The target is a DUF1659 domain-containing protein from Clostridium: MIIDNLKSLSLTIEIENGVNSKGEKIFKKRTFSGIRLDAPYENIYNVADAISEILETETGEFLLNKTISIEKTLDEE

The starting binder is a nanobody: QVQLVESGGGLVQAGGSLRLSCAASGSIDGFLFIGWYRQAPGKQRELVAAIIGEGTPEYADSVKGRFTLSRDNAKNTVYLQMNSLKPEDTAVYYCNVIDYPEYWGQGTQVTVSS

Structure prediction before any mutation:
């Protein structure tokens, strides 16, 4: 059997970074690493929301980046 | 439950320095969020400095270059070093941490005279 294991978690906040020549909003990304693997999504969202208050410009999406290992399980009984 | 107790506030002249401390009753290692907020009379509470996960401190533009957030995990204490203080920095300063539940201190008054 193949299982997965979450190895790392980081939070990315999109930040408005001007407009392009076509008038479309462009975004830059700020990434905060070292998020506890067991952090509830509600807490992560509240942290992202608090950080967006520091930022001078409007924010876009809050994104989670997960690194997951896959491995074959032991077949013991 | 974690209890937070702020200290180090007081009256200081413009251009002066203060160091705020936030002593936690338990370990602060592994907290999702460690931050300092401030609230001036009649104003909304605002975030001034924060550490997220294992990241470096983030600062509001109004304090960037003047304030330094740090922590001492061995003492379960978070610090806010405030330099080049301005009258506009006058507020009650609150320590806030987010782990499983959110925790707040009771606040420490900082008053900067001109």
């Amino acid at each position: 059997m193949i299982i997965d294991n979450l190895k790392s978690l980081s939070l990315t906040i999109e930040i408005e970074n001007g407009v392009n020549s076509k008038g479309e909003k462009i975004f830059k990304k700020r990434t905060f690493s070292g998020i506890r693997l067991d952090a509830p999504y509600e807490n992560i969202y509240n942290v992202a929301d608090a950080i967006s208050e520091i930022l001078e410009t409007e924010t876009g999406e809050f994104l989670l980046n997960k690194t997951i290992s896959i491995e074959k399980t032991l077949d013991e009984e | 439950q974690v209890q937070l107790v702020e200290s180090g506030g007081g009256l200081v002249q413009a251009g002066g320095s203060l160091r705020l401390s936030c002593a936690a009753s338990g370990s602060i290692d592994g907290f999702l969020f460690i931050g300092w907020y401030r609230q001036a009379p009649g104003k909304q509470r605002e975030l001034v400095a924060a550490i997220i996960g294992e990241g470096t401190p983030e600062y509001a533009d109004s304090v960037k270059g003047r304030f330094t957030l740090s922590r001492d995990n061995a003492k379960n204490t978070v610090y806010l070093q405030m330099n080049s203080l301005k009258p506009e920095d006058t507020a009650v300063y609150y320590c806030n941490v987010i782990d499983y539940p959110e925790y707040w201190g009771q606040g420490t008054q900082v008053t900067v005279s001109s």

The site combines a largely nonpolar helical surface of the target (Asn43, Ile44, Val47, Ala50, Ile51, Ile54), a strand from Arg30 to Phe32, and loops carrying Ser33 to Arg36, Asp38 to Pro40, and Glu56. Numbering is sequential along each chain and follows no antibody scheme. All structures and outcomes here are computed, and none has been measured.

## Mutant 1: CDR1

With p.Phe33Lys, predicted affinity falls. The edit trades an aromatic ring for a flexible, charged side chain, but neither the start nor the mutant can be placed reliably on the target, so contacts offer no explanation.

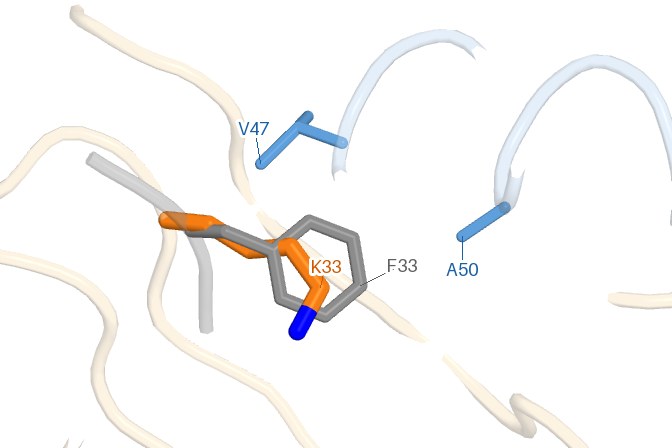
The p.Phe33Lys edit, old side chain gray and new one orange, with target Val47 and Ala50 in blue. Each close-up shows one of several predicted models, with close polar atoms joined by dashes; the text follows the consensus of the predictions, so the two can differ.

## Mutant 2: CDR2 and CDR3

Computed binding goes down with p.Ile52His + p.Tyr100Ile. Binder position 52 becomes more polar while 100 loses its ring, and again there is no dependable pose to interpret.

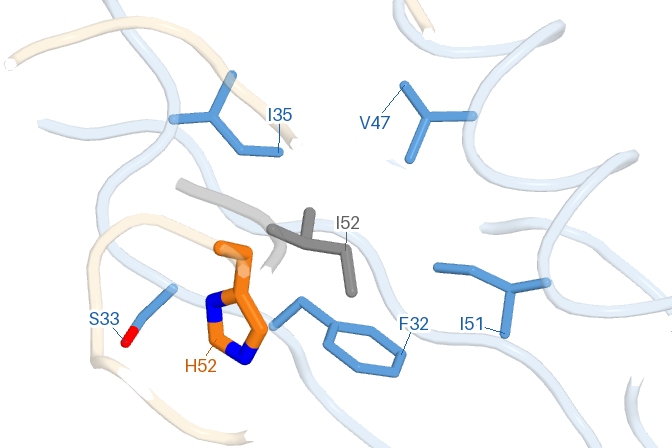
p.Ile52His with target Phe32, Val47 and Ile51.

## Mutant 3: CDR2

The edit p.Ile52Leu leaves predicted affinity about level. Size and hydrophobicity are conserved, the pose stays uncertain, and the start remains the current lead.

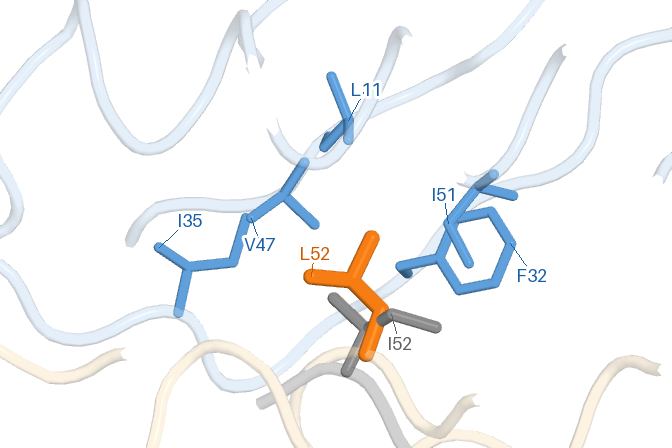
p.Ile52Leu with target Phe32, Ile35 and Val47.

## Mutant 4: CDR1 and CDR3

The predicted effect of p.Phe33Val + p.Tyr100Ser is negative. Losing two aromatic rings may cost packing surface, though no reliable structure supports that guess.

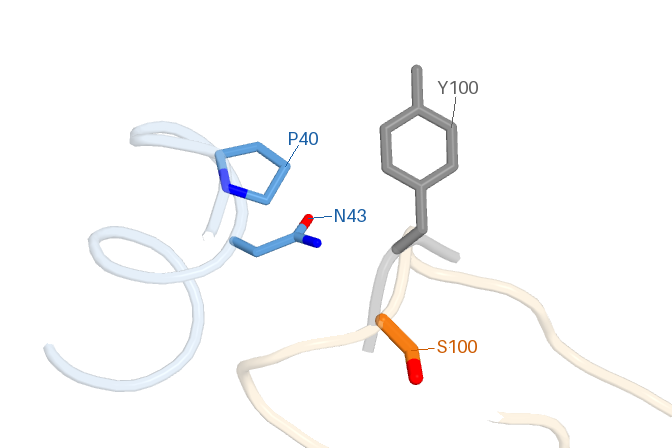
p.Tyr100Ser with target Pro40 and Asn43.

## Mutant 5: CDR2

With p.Gly55Asn, predicted affinity rises, and this mutant becomes the current lead. A credible pose now appears, in which binder Asn55 lies against target Phe32 and hydrogen-bonds to the backbone of target Ser33. Glycine has no side chain to offer, so the new amide plausibly anchors CDR2 at the end of the strand.

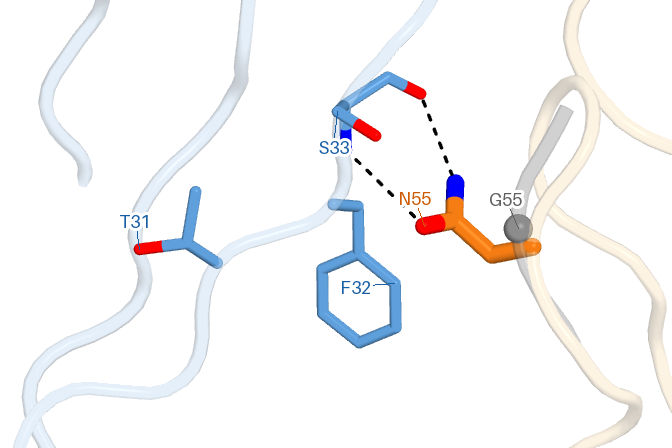
p.Gly55Asn with target Thr31, Phe32 and Ser33.

## Mutant 6: CDR1 and CDR2

For p.Leu32Ile + p.Tyr59Ser, computed binding goes down. In the current lead, Leu32 nestles among target Ile35, Asn43, Ile44 and Val47, while binder Tyr59 only grazes target Ile54. The mutant has no clear pose. Isoleucine branches closer to the backbone and may fit that cluster poorly, but either edit could be responsible.

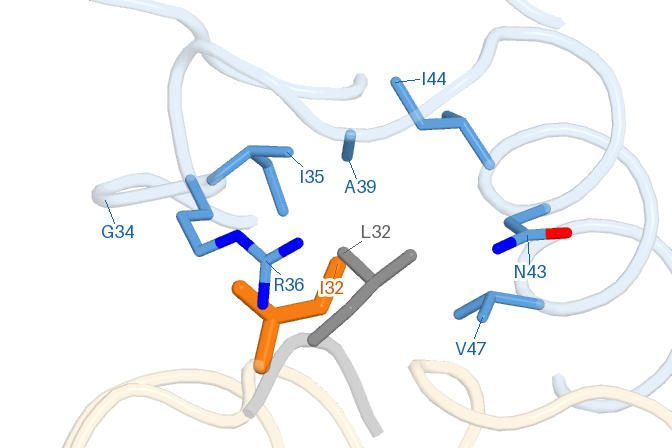
p.Leu32Ile laid onto the earlier design's pose, with target Ile35, Asn43, Ile44 and Val47.

## Mutant 7: CDR2

Predicted affinity falls steeply with p.Ile52Glu + p.Tyr59Phe. Binder Ile52 sits against target Phe32, Val47 and Ile51, whereas the mutant cannot be placed with confidence. Burying a carboxylate in that oily patch seems a likelier cause than removing a peripheral hydroxyl, although the edits are not separated.

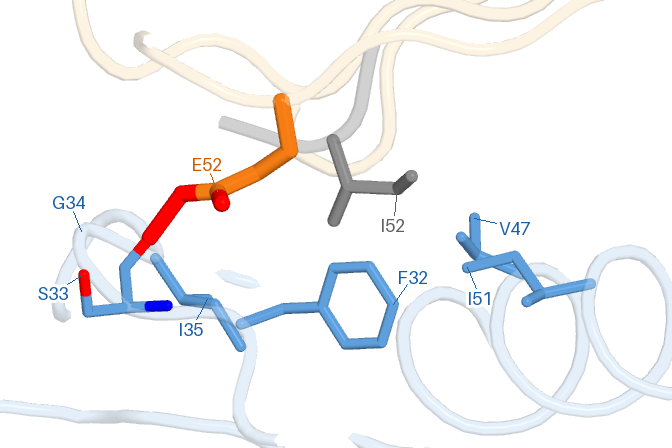
p.Ile52Glu with target Phe32, Val47 and Ile51.

## Mutant 8: CDR1 and CDR2

The pair p.Phe33Val + p.Tyr59Phe has a negative predicted effect. Binder Phe33 covers target Val47 and Ala50 on the helix, and valine may be too short to reach them. The mutant's pose is uncertain, and the edit at binder 59, beside target Ile54, could also contribute.

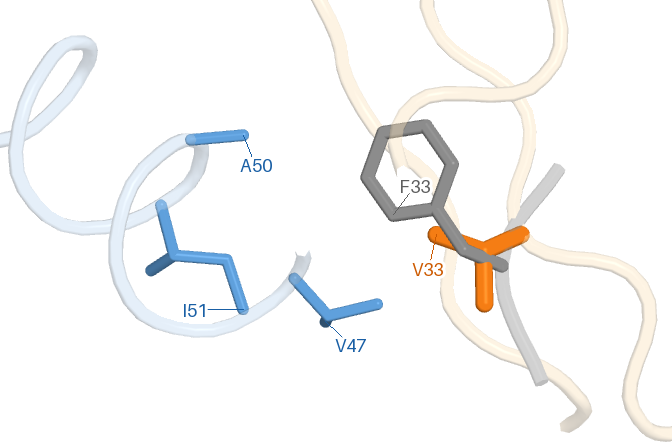
p.Phe33Val with target Val47, Ala50 and Ile51.

## Mutant 9: CDR2

On the Asn55 background, p.Ile52Leu leaves computed binding essentially unchanged and is not kept. Leucine retains target Phe32 and Val47 and exchanges Ile51 for Ile35, suggesting that this patch accepts more than one aliphatic shape.

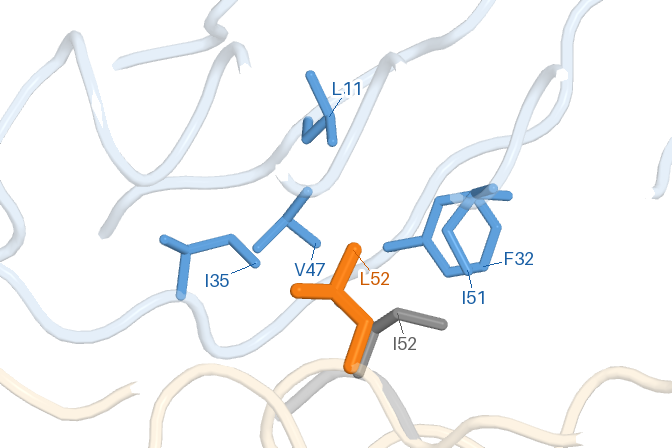
p.Ile52Leu with target Phe32, Ile35, Val47 and Ile51.

## Mutant 10: CDR2 and CDR3

With p.Ile52Arg + p.Tyr100Phe, computed binding goes down sharply. No reliable pose remains. Phenylalanine preserves the ring of binder Tyr100, which rests on target Pro40, whereas arginine brings bulk and charge to the target's Phe32, Val47 and Ile51 patch. Both signs of charge at binder 52 now accompany large losses, each alongside a second edit.

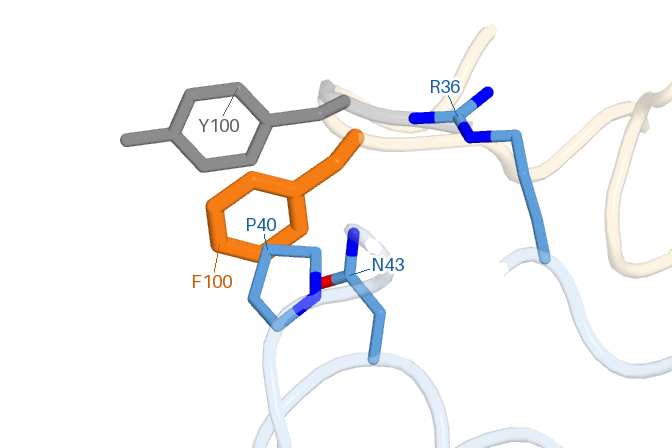
p.Tyr100Phe laid onto the earlier design's pose, with target Arg36, Pro40 and Asn43.

## Mutant 11: CDR2 and CDR3

The predicted effect of p.Asn55Gln + p.Ile98Thr is negative. An extra methylene could misplace the amide that bonds to target Ser33, and threonine offers less nonpolar surface where binder Ile98 meets target Asn43 and Val47. With the mutant's pose unresolved, both explanations stay open.

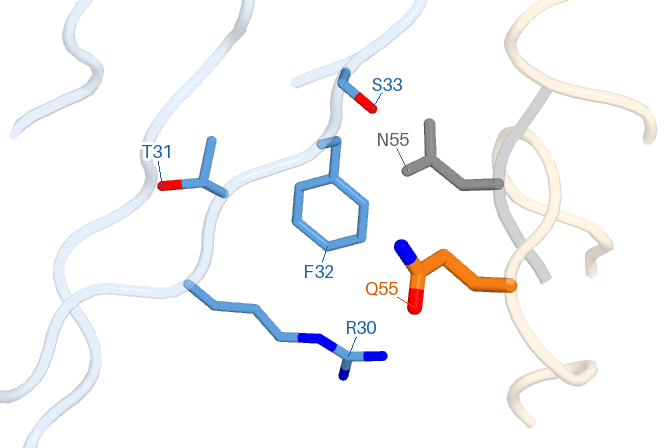
p.Asn55Gln with target Thr31, Phe32 and Ser33.

## Mutant 12: CDR2 and CDR3

Predicted affinity rises with p.Ile52Val + p.Tyr100Arg, and both edits pass into the current lead. Binder Val52 still reaches target Phe32, Val47 and Ile51. Binder Arg100 gives up the tyrosine's contact with target Pro40 for a salt bridge to Asp38, and its backbone hydrogen-bonds to target Asn43. Elsewhere, binder Glu58 picks up target Ile51, and binder Ile98 leaves target Val47. The new polar contacts are an attractive explanation, but neither edit is tested alone.

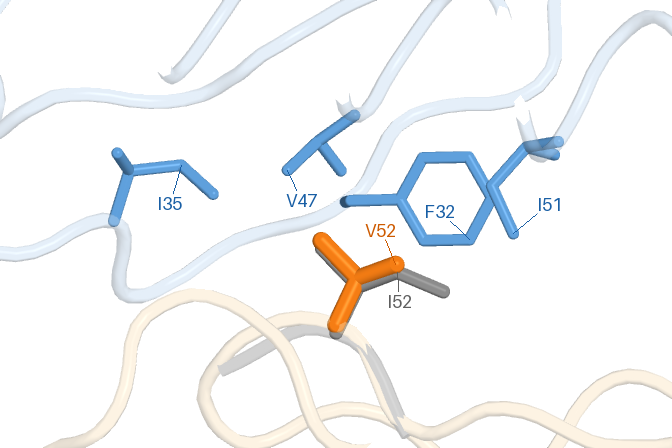
p.Ile52Val with target Phe32, Val47 and Ile51.

## Mutant 13: CDR1

The predicted effect of p.Gly30Ser is roughly neutral, so glycine stays. Either residue only brushes target Arg36, and the added hydroxyl gains no evident partner.

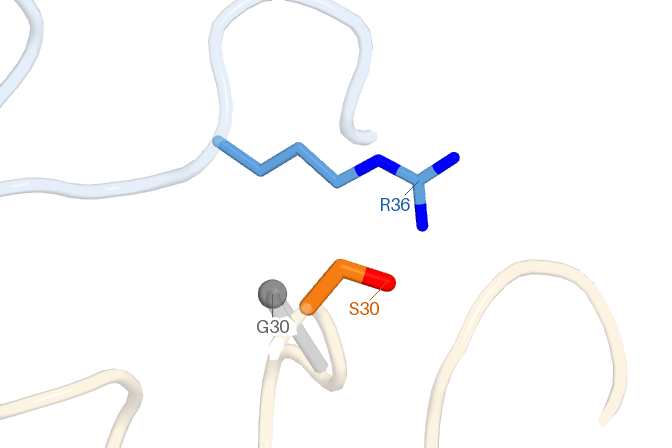
p.Gly30Ser with target Arg36.

## Mutant 14: CDR3

With p.Pro101Gly, computed binding holds about steady, and the current lead stands. Proline has no lasting contact with the target, and glycine just skims its Asn43. Binder Asp99 gains packing against target Arg36, and binder Arg100 a hydrogen bond to the backbone of target Asp38, without apparent benefit.

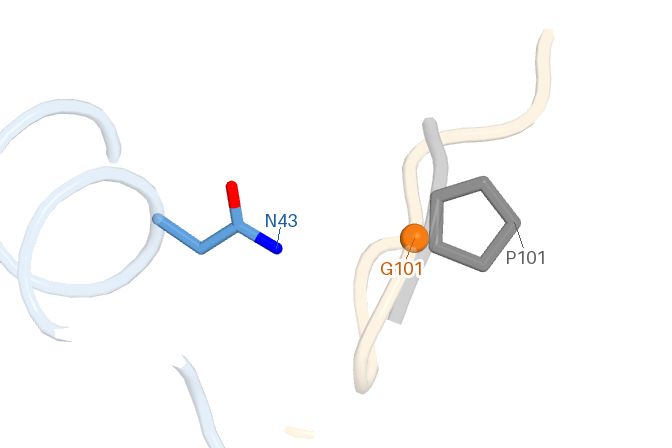
p.Pro101Gly with target Asn43.

## Mutant 15: CDR3

Computed binding goes up with p.Asp99Leu + p.Pro101Gly, which becomes the current lead. Binder Asp99 makes a salt bridge with target Arg36 and bonds through its backbone to target Asn43, yet Leu99 merely grazes that arginine and Gly101 has no steady contact. The one gain is binder Leu32 settling against target Arg36.

Since the glycine alone is neutral, the leucine appears to matter, perhaps helped by a more flexible loop. The contacts explain this result poorly.

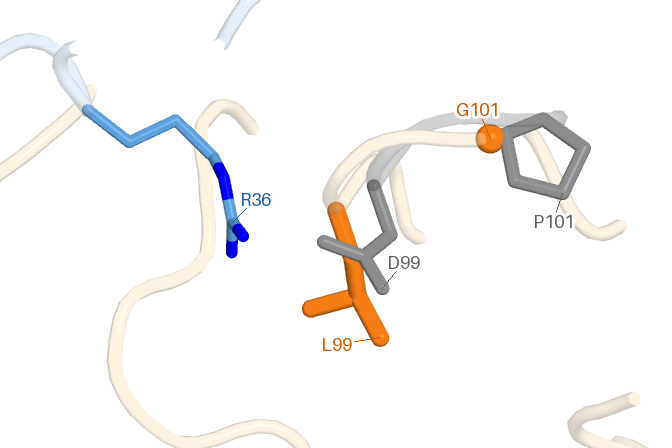
p.Asp99Leu + p.Pro101Gly with target Arg36.

## Mutant 16: CDR2

With p.Asn55Tyr, predicted affinity falls. Tyrosine keeps the packing against target Phe32 and the bond to the Ser33 backbone, and adds another hydrogen bond to that serine. Binder Phe33 and Arg100 gain packing on target Ala50 and Asp38 respectively. Binder Glu58 moves from target Phe32 to Ile54, which binder Ala60 releases. The larger ring may shift the whole interface unfavorably, but the contacts give no clear cause.

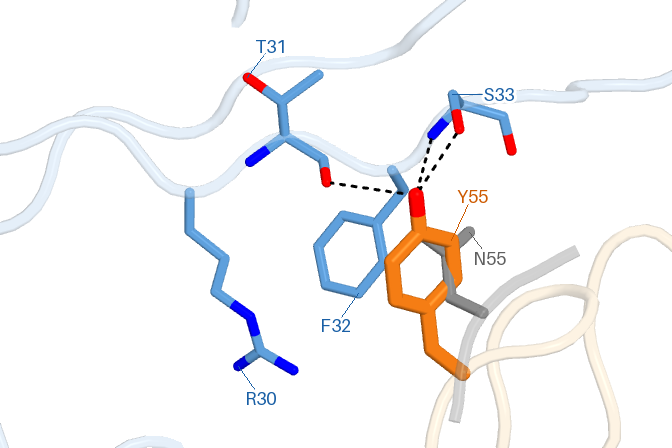
p.Asn55Tyr with target Thr31, Phe32 and Ser33.

## Mutant 17: CDR1 and CDR2

The predicted effect of p.Leu32Arg + p.Asn55Ser is strongly negative. In the current lead, Leu32 is surrounded by target Ile35, Arg36, Ala39, Asn43, Ile44 and Val47, so arginine would put a charge in a mostly nonpolar pocket beside another positive residue. Serine may also fall short of the target's Ser33 backbone. The mutant has no trustworthy pose to distinguish these possibilities.

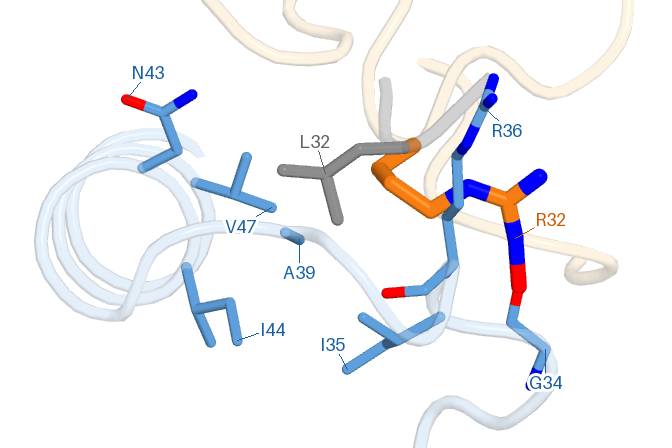
p.Leu32Arg with target Ile35, Arg36, Ile44 and Val47.

## Mutant 18: CDR3

For p.Ile98Thr + p.Leu99Glu, computed binding goes down. Binder Thr98 still contacts target Asn43, and binder Glu99 trades the leucine's light touch on target Arg36 for a backbone hydrogen bond to that asparagine, forming no salt bridge. Binder Leu32 loses its packing against target Arg36, which may contribute, though neither edit is isolated.

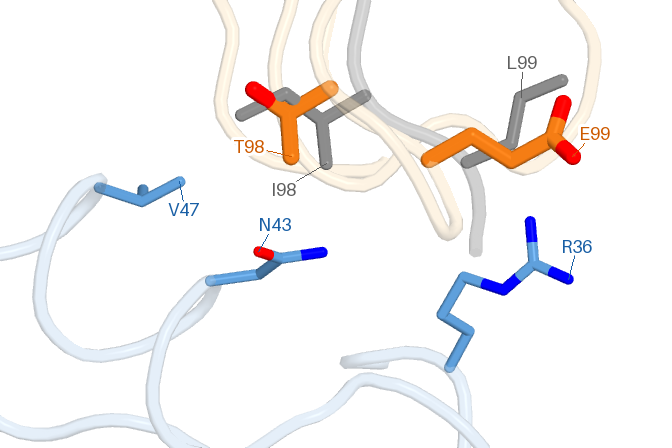
p.Ile98Thr + p.Leu99Glu with target Arg36, Asn43 and Val47.

## The final design

The best design is mutant 15, carrying p.Ile52Val + p.Gly55Asn + p.Asp99Leu + p.Tyr100Arg + p.Pro101Gly: QVQLVESGGGLVQAGGSLRLSCAASGSIDGFLFIGWYRQAPGKQRELVAAIVGENTPEYADSVKGRFTLSRDNAKNTVYLQMNSLKPEDTAVYYCNVILRGEYWGQGTQVTVSS

Its predicted affinity is far above that of the start, and its interface is modelled with moderate confidence. Unedited residues take part too. The backbone of binder Gly30 hydrogen-bonds to target Arg36, binder Glu54 pairs backbone to backbone with target Ser33, and binder Glu58 forms a salt bridge with target Arg30. In the binder's framework, Leu47 and Ala60 lean on target Ile54, while Asp61 lies close to the like charge of target Glu56.

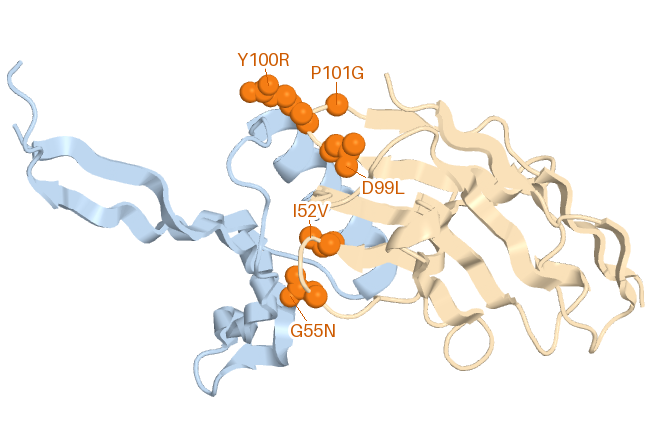
The final complex, target pale blue and binder pale orange, with side chains that differ from the start as orange spheres.

## What the target wants

The predictions favor a hydrophobic center against the target's helix and Phe32. On the binder, that means leucine at 32, phenylalanine at 33 and an aliphatic residue at 52, where valine, isoleucine and leucine are all accommodated. Beside this center they favor a compact amide at 55, bonded to the target's Ser33 backbone. Asparagine there is the only edit that raises predicted affinity by itself.

In CDR3 they favor keeping Ile98, followed by Leu99, Arg100 and Gly101, though this evidence comes mostly from paired edits. Binder Arg100 keeps its backbone bond to target Asn43 in the final model, while its salt bridge to target Asp38 is no longer evident.

The predictions argue against charge at binder positions 32 and 52, lysine or valine at 33, and tyrosine at 55. Extra polar contacts are no guarantee of better computed binding, which goes down despite an added hydrogen bond at 55 and up despite a lost salt bridge at 99.